Student: The target is a winged helix-turn-helix domain-containing protein from Roseibium, with this sequence: MVDFAAACKQLRVEVETLKEENRQLRKLLFGDTEIPWDWGLTPTHTAILRCLIAQPEVPYEVIERAIYGDAYQPADMKAVVRTHVRHLRLKLQPRNIEIHNRSGFGYRLDPATRKRLQQDLKSNANKPASEGGFSF

The starting minibinder is: SEEEEELAKETLELFKEKLEYKMEQMNLRLEILLSMFKTAVGKGGKISRKEMEKIIKDAMNFEKNSIKKVKDRMDEFIKELKEEEKKS

Predicted complex (target, then binder):
């Protein structure tokens, strides 16, 4: 026997719960640090940097997923990632942000740099315009 | 009734959304698990390749069964809707 109203109400709650769980999982995997727009990074470079700030060591596969998600991927995805990281290194050089290779594994930031970015960007990113009443 | 039709349509859409979010969740959890295993192996972790493969396979089977249950419930709902249409 179907109670449409009860089923609908239950499903709404379940869908909203799943959305929030997935949002938290995406934050864990890909990070959610807000990178200032005036750094001049492309969306791809921004996604890579977020991963590097979020995890102490980031496997190649996490970066590949952050860039392309579930969409079609190039046949040599590692080469595409290496090219993006090379260009990102050049853009980050004036800010003293170095990306290190972990051969056979992925990439990482120097721990002191990662900590500095977490402190600095968290301070800037935690004052969104939408919060209006938090102005200093 | 018109209200029942809109409620049935909304319910069906919510089943579809639930399936989509469940599939996304499975993908996210598997990627996180793989990242953890690669990190553990890279640091001389205590988990063998064989143990890692079994944990991944079990997690995949669990998530696949969870998704199948949602799909089966949605199919039952559709069947009940068609039976109600025939009676009216």
């Amino acid at each position: 026997m179907v109670d449409f109203a009860a089923a609908c109400k239950q499903l709404r709650v379940e869908v909203e719960t799943l959305k929030e769980e997935n949002r938290q999982l995406r934050k864990l995997l890909f990070g959610d640090t807000e990178i200032p727009w005036d750094w001049g990074l492309t969306p791809t470079h921004t996604a890579i940097l977020r991963c590097l700030i979020a995890q102490p060591e980031v496997p190649y596969e996490v970066i590949e997923r952050a860039i392309y998600g579930d969409a079609y991927q190039p046949a040599d995805m590692k080469a595409v990632v290496r090219t993006h990281v090379r260009h990102l290194r050049l853009k980050l050089q004036p800010r003293n942000i170095e990306i290190h290779n972990r051969s056979g594994f992925g990439y990482r930031l120097d721990p002191a740099t990662r900590k500095r970015l977490q402190q600095d960007l968290k301070s800037n990113a935690n004052k969104p315009a939408s919060e209006g009443g938090f102005s200093f | 009734s018109e209200e029942e039709e809109e409620l049935a349509k909304e319910t069906l859409e919510l089943f579809k959304e639930k399936l989509e979010y469940k599939m996304e969740q499975m993908n996210l959890r598997l990627e996180i698990l793989l990242s953890m295993f690669k990190t553990a192996v890279g640091k001389g972790g205590k988990i063998s390749r064989k143990e890692m493969e079994k944990i991944i396979k079990d997690a995949m089977n669990f998530e696949k069964n969870s998704i199948k249950k949602v799909k089966d419930r949605m199919d039952e709902f559709i069947k009940e809707l068609k039976e109600e249409e025939k009676k009216s």

Tutor: Every structure and binding outcome here is predicted, and none is measured.

Student: The first round changes the binder's E to Y at position 24 and S to R at position 35. What happens?

Tutor: The design ranks lower, so the start remains the parent. On the binder's first helix, Y24 hydrogen bonds to target R26, but the glutamate's salt bridge to it is gone. R35 reaches target Q55 and F136, apparently without compensating.

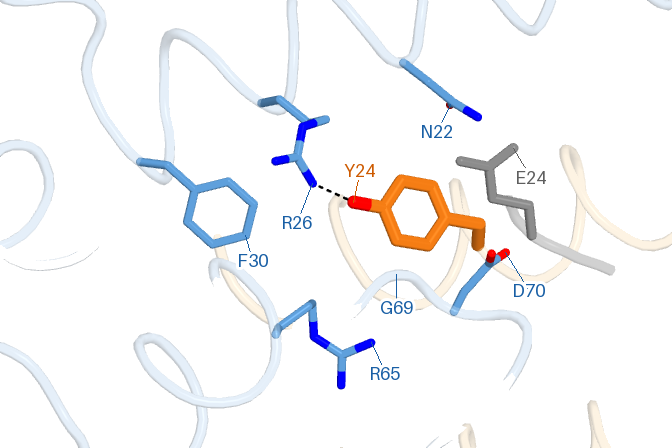
E to Y at position 24 near target N22, R26 and D70, with the old side chain gray, the new one orange and target residues blue. Only one of the repeated predictions is pictured each time, with dashes for its possible hydrogen bonds; a bond that most other predictions lack is treated as absent in the text.

Student: What about E to L at position 24 with Q to K at position 25?

Tutor: The modelled interaction gets weaker. L24 cannot pair with target R26. K25 gains a salt bridge to target E21, but gives up glutamine's side-chain hydrogen bond to N22. This polar patch may prefer its original partners.

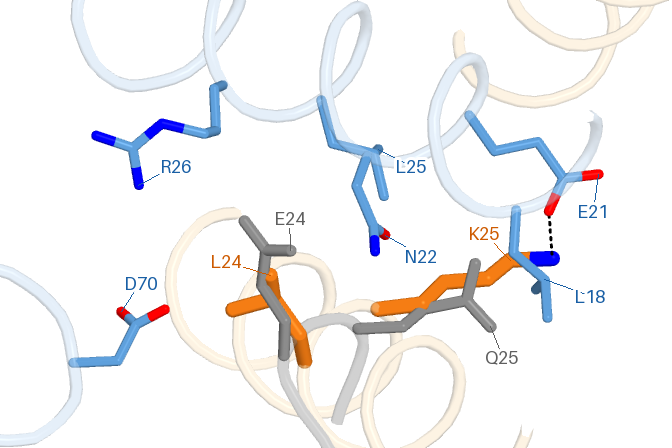
E to L at position 24 and Q to K at position 25, beside target E21, N22 and R26.

Student: And Y to F at position 21 with L to F at position 28?

Tutor: That is expected to reduce affinity. F21 keeps the tyrosine's contacts, and F28 adds target F30, but binder Q25 loses hold of target N22. The larger ring may disturb its neighbours.

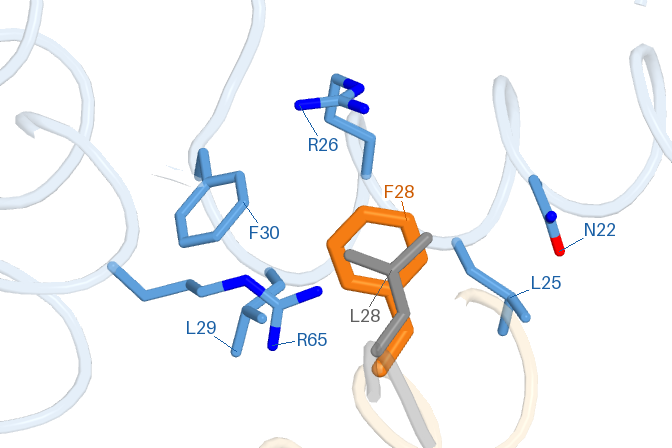
L to F at position 28, among target N22, L25, R26 and F30.

Student: Next come K to V at position 18 and E to L at position 31.

Tutor: These are expected to enhance affinity greatly, and the design becomes the parent. V18 trades a salt bridge with target E14 for packing against target L18. L31 gives up one with target R65, but still lies against L29 and R65 and adds E61. Nonpolar side chains probably suit these sites because burying them avoids stripping water from a charge, though either mutation could be responsible.

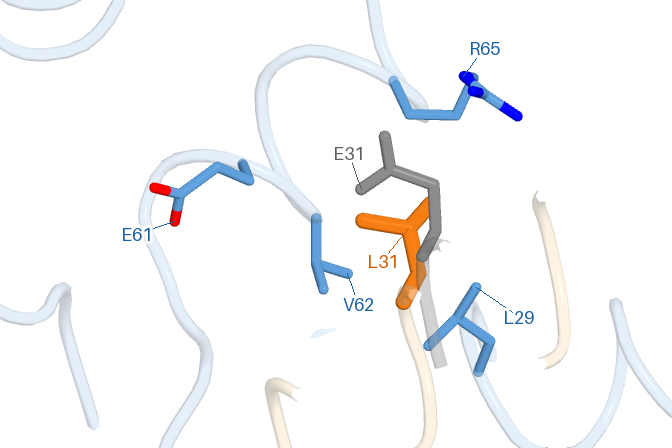
E to L at position 31, facing target L29, E61, V62 and R65.

Student: From that parent, how do F to I at position 15 and L to V at position 34 fare?

Tutor: Binding is less likely, by the model. I15 still meets target L11, and V34 still meets E61, but binder I32 and L81 lose target L25 and F4. The smaller side chains may fit less snugly.

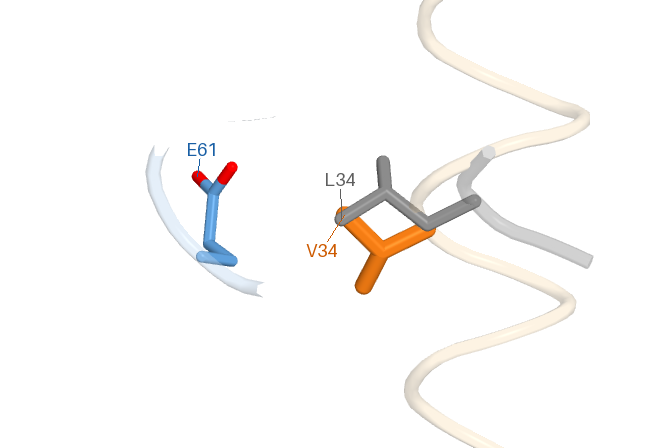
L to V at position 34, next to target E61.

Student: Suppose we take E to Y at position 10 and R to V at position 73.

Tutor: The pair is predicted to be damaging. Y10 stays against target C8 but loses the salt bridge to R12. On the binder's second helix, V73 loses the one to target E14. Either lost charge pair could matter.

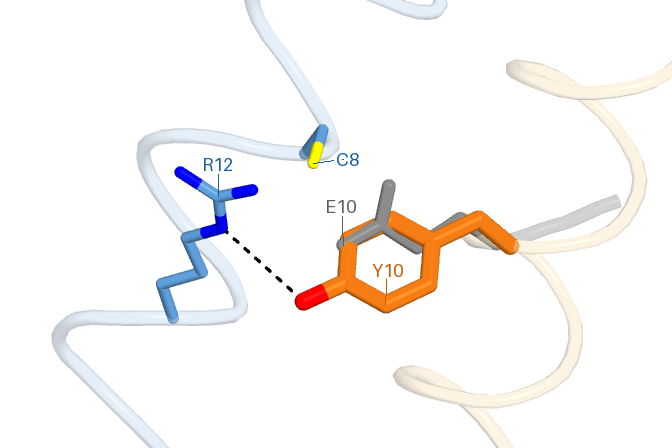
E to Y at position 10, beside target C8 and R12.

Student: How about E to W at position 10 with V to A at position 18?

Tutor: They are predicted to be tolerated, ranking about level, and the parent stays. W10 keeps target C8 without the R12 salt bridge, while A18 only grazes target L11, V15 and L18. Neither that bridge nor the valine's bulk seems essential.

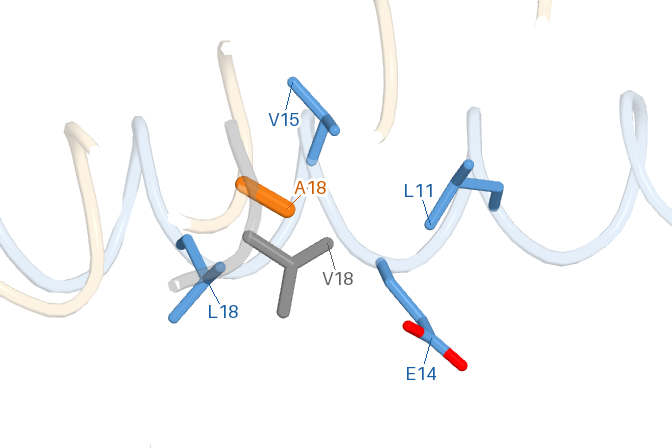
V to A at position 18, opposite target L11, E14, V15 and L18.

Student: What follows from V to S at position 41 and E to R at position 80?

Tutor: A lower ranking. V41 rests on target F105 and E80 on target V2, whereas neither replacement holds a steady contact. Small, polar serine is probably a poor partner for an aromatic ring.

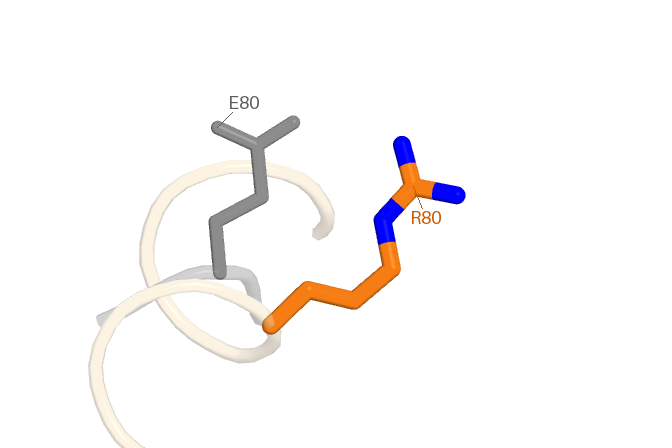
E to R at position 80, with the old binder laid onto the new pose and no target residue near enough to draw.

Student: And I to A at position 32 with F to V at position 77?

Tutor: Predicted affinity falls. I32 packs against target L25 and L29, while alanine just brushes L29. V77 keeps target V2 and F4, but binder L7 loses F4. Both mutations remove nonpolar bulk, plausibly loosening the fit.

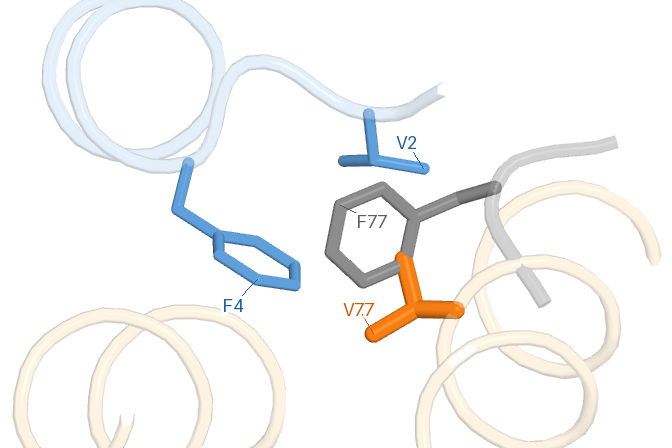
F to V at position 77, by target V2 and F4.

Student: Now Q to M at position 25, together with R to V at position 73.

Tutor: The modelled interaction gets much weaker. M25 lies against target L18, E21, N22 and L25, but lacks glutamine's hydrogen bonds to E21 and N22. V73 again drops the bridge to target E14. Extra packing seems a poor substitute for these polar links.

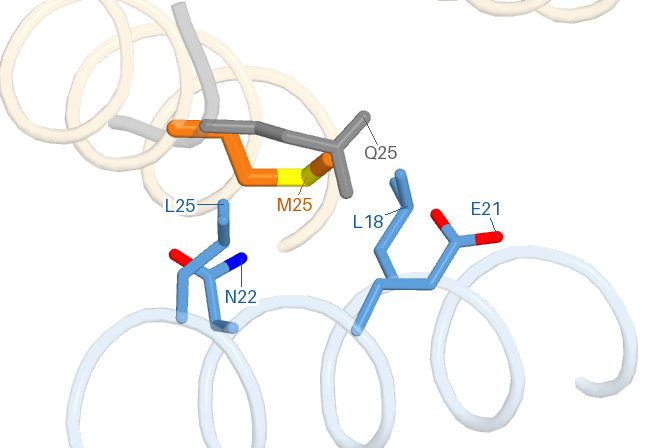
Q to M at position 25, among target L18, E21, N22 and L25.

Student: What do F to L at position 15 and V to L at position 18 do?

Tutor: They rank below the parent. Binder L15 still touches target L11, while the new leucine at 18 shifts from target L18 to E14 and V15. The contacts give no clear reason for the decline.

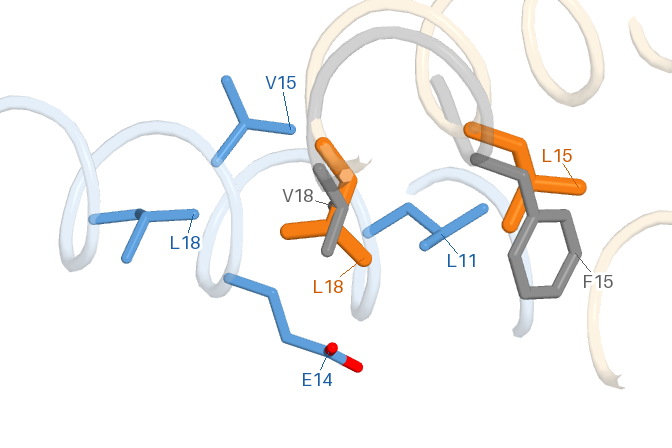
F to L at position 15 and V to L at position 18, facing target L11, E14, V15 and L18.

Student: Take F to I at position 15 with R to K at position 73.

Tutor: This is predicted to be damaging. I15 retains target L11, but K73, despite its positive charge, makes no steady bridge to target E14. Arginine's reach may matter, as may the lost ring at 15.

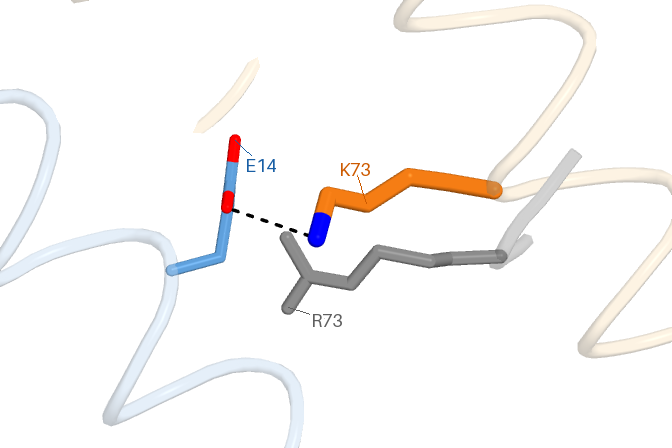
R to K at position 73 near target E14, with the old binder laid onto the new pose.

Student: What of L to Q at position 31 and I to H at position 32?

Tutor: The design is far less likely to bind, by the model. Q31 keeps target L29 but loses E61 and R65. H32 loses target L25 and hardly reaches L29. These leucines of the target appear to want nonpolar partners.

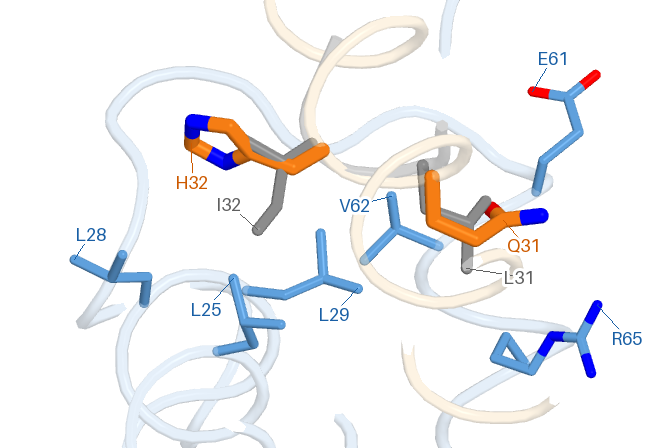
L to Q at position 31 and I to H at position 32, near target L25, L29, E61 and R65.

Student: And E to W at position 10, this time with R to F at position 29?

Tutor: Affinity is expected to drop. W10 packs against target C8 and R12 without a salt bridge, and F29 settles on target L25, which arginine only skims. Binder V18 loses target L18. Since W10 is tolerated in another pairing, suspicion leans toward F29, without proof.

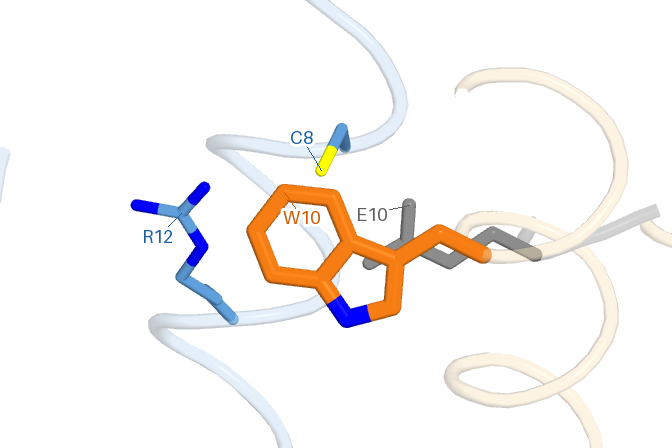
E to W at position 10, alongside target C8 and R12.

Student: How does V to L at position 18 do with R to Y at position 73?

Tutor: It ranks lower. The leucine adds target E14 and V15, but Y73 forfeits the E14 salt bridge, and binder F77 and L81 both leave target F4. The second helix may sit less securely.

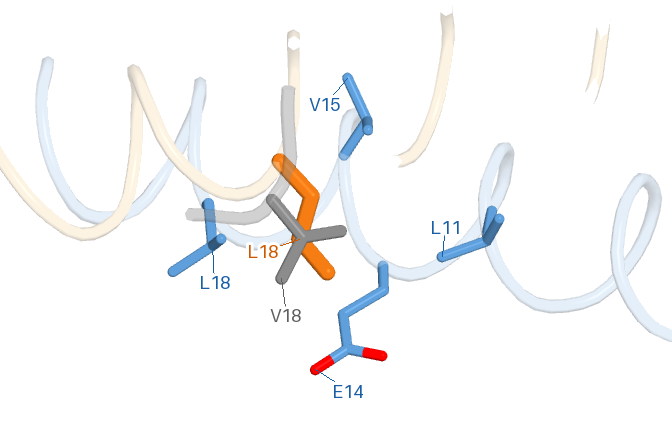
V to L at position 18, opposite target E14, V15 and L18.

Student: Consider L to W at position 7 and Q to S at position 25.

Tutor: Modelled binding weakens. W7 keeps target F4 and A5 and adds C8. S25 retains only a backbone hydrogen bond to target N22, probably being too short to reach E21. Binder E24 also loses its hydrogen bond to N22 and approaches target D70, a like charge.

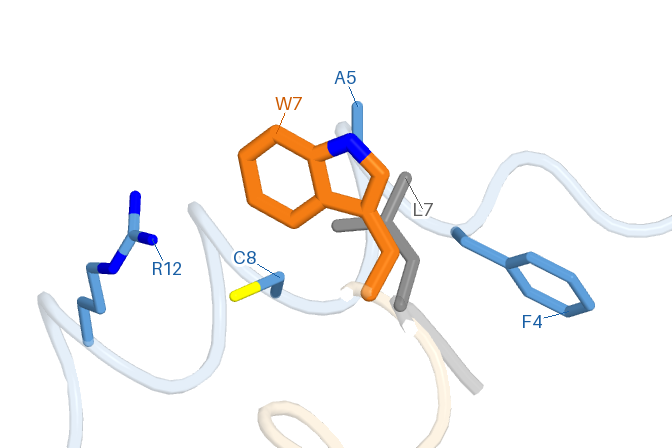
L to W at position 7, near target F4, A5 and C8.

Student: What happens with Y to L at position 21 and K to A at position 38?

Tutor: They are predicted to be advantageous, and this becomes the parent. L21 preserves the tyrosine's contacts with target V15, L18, K19 and N22. A38 still touches target F105, but loses P59, the E61 salt bridge and a hydrogen bond to the F105 backbone. Meanwhile binder E17 pairs with target K19, and T39 meets target P56. Smaller side chains may let the helix settle better, though their separate effects are unknown.

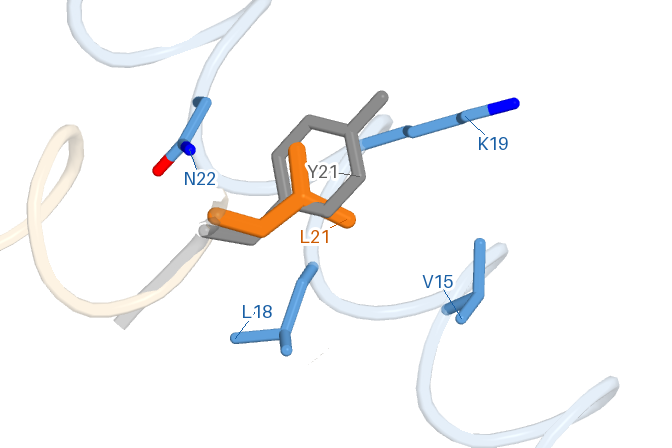
Y to L at position 21, against target V15, L18, K19 and N22.

Student: On that parent, what about F to V at position 77 and E to I at position 80?

Tutor: Expected affinity drops sharply, so the parent stands. V77 keeps target F4 but loses V2. I80 touches both, yet binder L81 loses F4. Losing the phenylalanine's bulk may hurt, although the contacts hardly explain so large a fall.

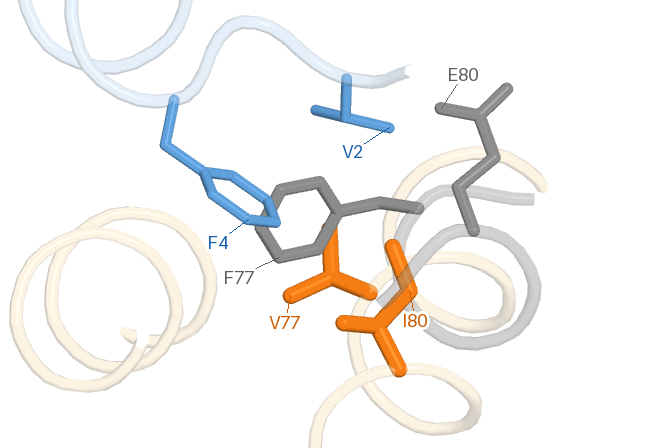
F to V at position 77 and E to I at position 80 near target V2 and F4, with the old binder laid onto the new pose.

Student: Which design is best overall?

Tutor: The one carrying K to V at position 18, Y to L at position 21, E to L at position 31 and K to A at position 38. It ranks far above the start, with a confidently predicted interface: SEEEEELAKETLELFKEVLELKMEQMNLRLLILLSMFATAVGKGGKISRKEMEKIIKDAMNFEKNSIKKVKDRMDEFIKELKEEEKKS

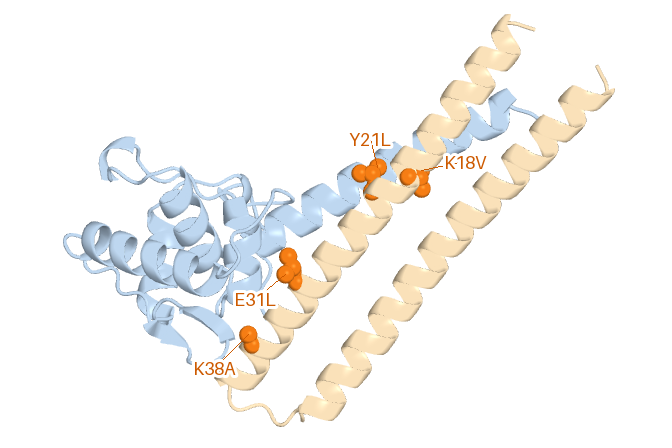
The final complex, with the target pale blue, the binder pale orange and side chains that differ from the start as orange spheres.

Student: So what does this target want from a binder?

Tutor: The predictions favor a long helix with a mostly nonpolar face. Binder L7, L14 and F15 cover the target's stretch from F4 to R12. A small nonpolar residue at 18 and leucine at 21 face target L18, while binder L28, L31 and I32 gather around target L25 and L29. At the ends, binder A38 and V41 meet target F105, and F77 and L81 cover target F4.

They also favor keeping certain polar partners: binder E24 for target R26, Q25 for target E21 and N22, and R73 for target E14. Not every salt bridge earns its place, since those from binder positions 18, 31 and 38 disappear in improving rounds.

Because the mutations come in pairs, single positions remain uncertain. Still, the predictions argue against polar residues at 31 and 32 together, shrinking F15 or F77, and trading E24, Q25 or R73 for extra packing.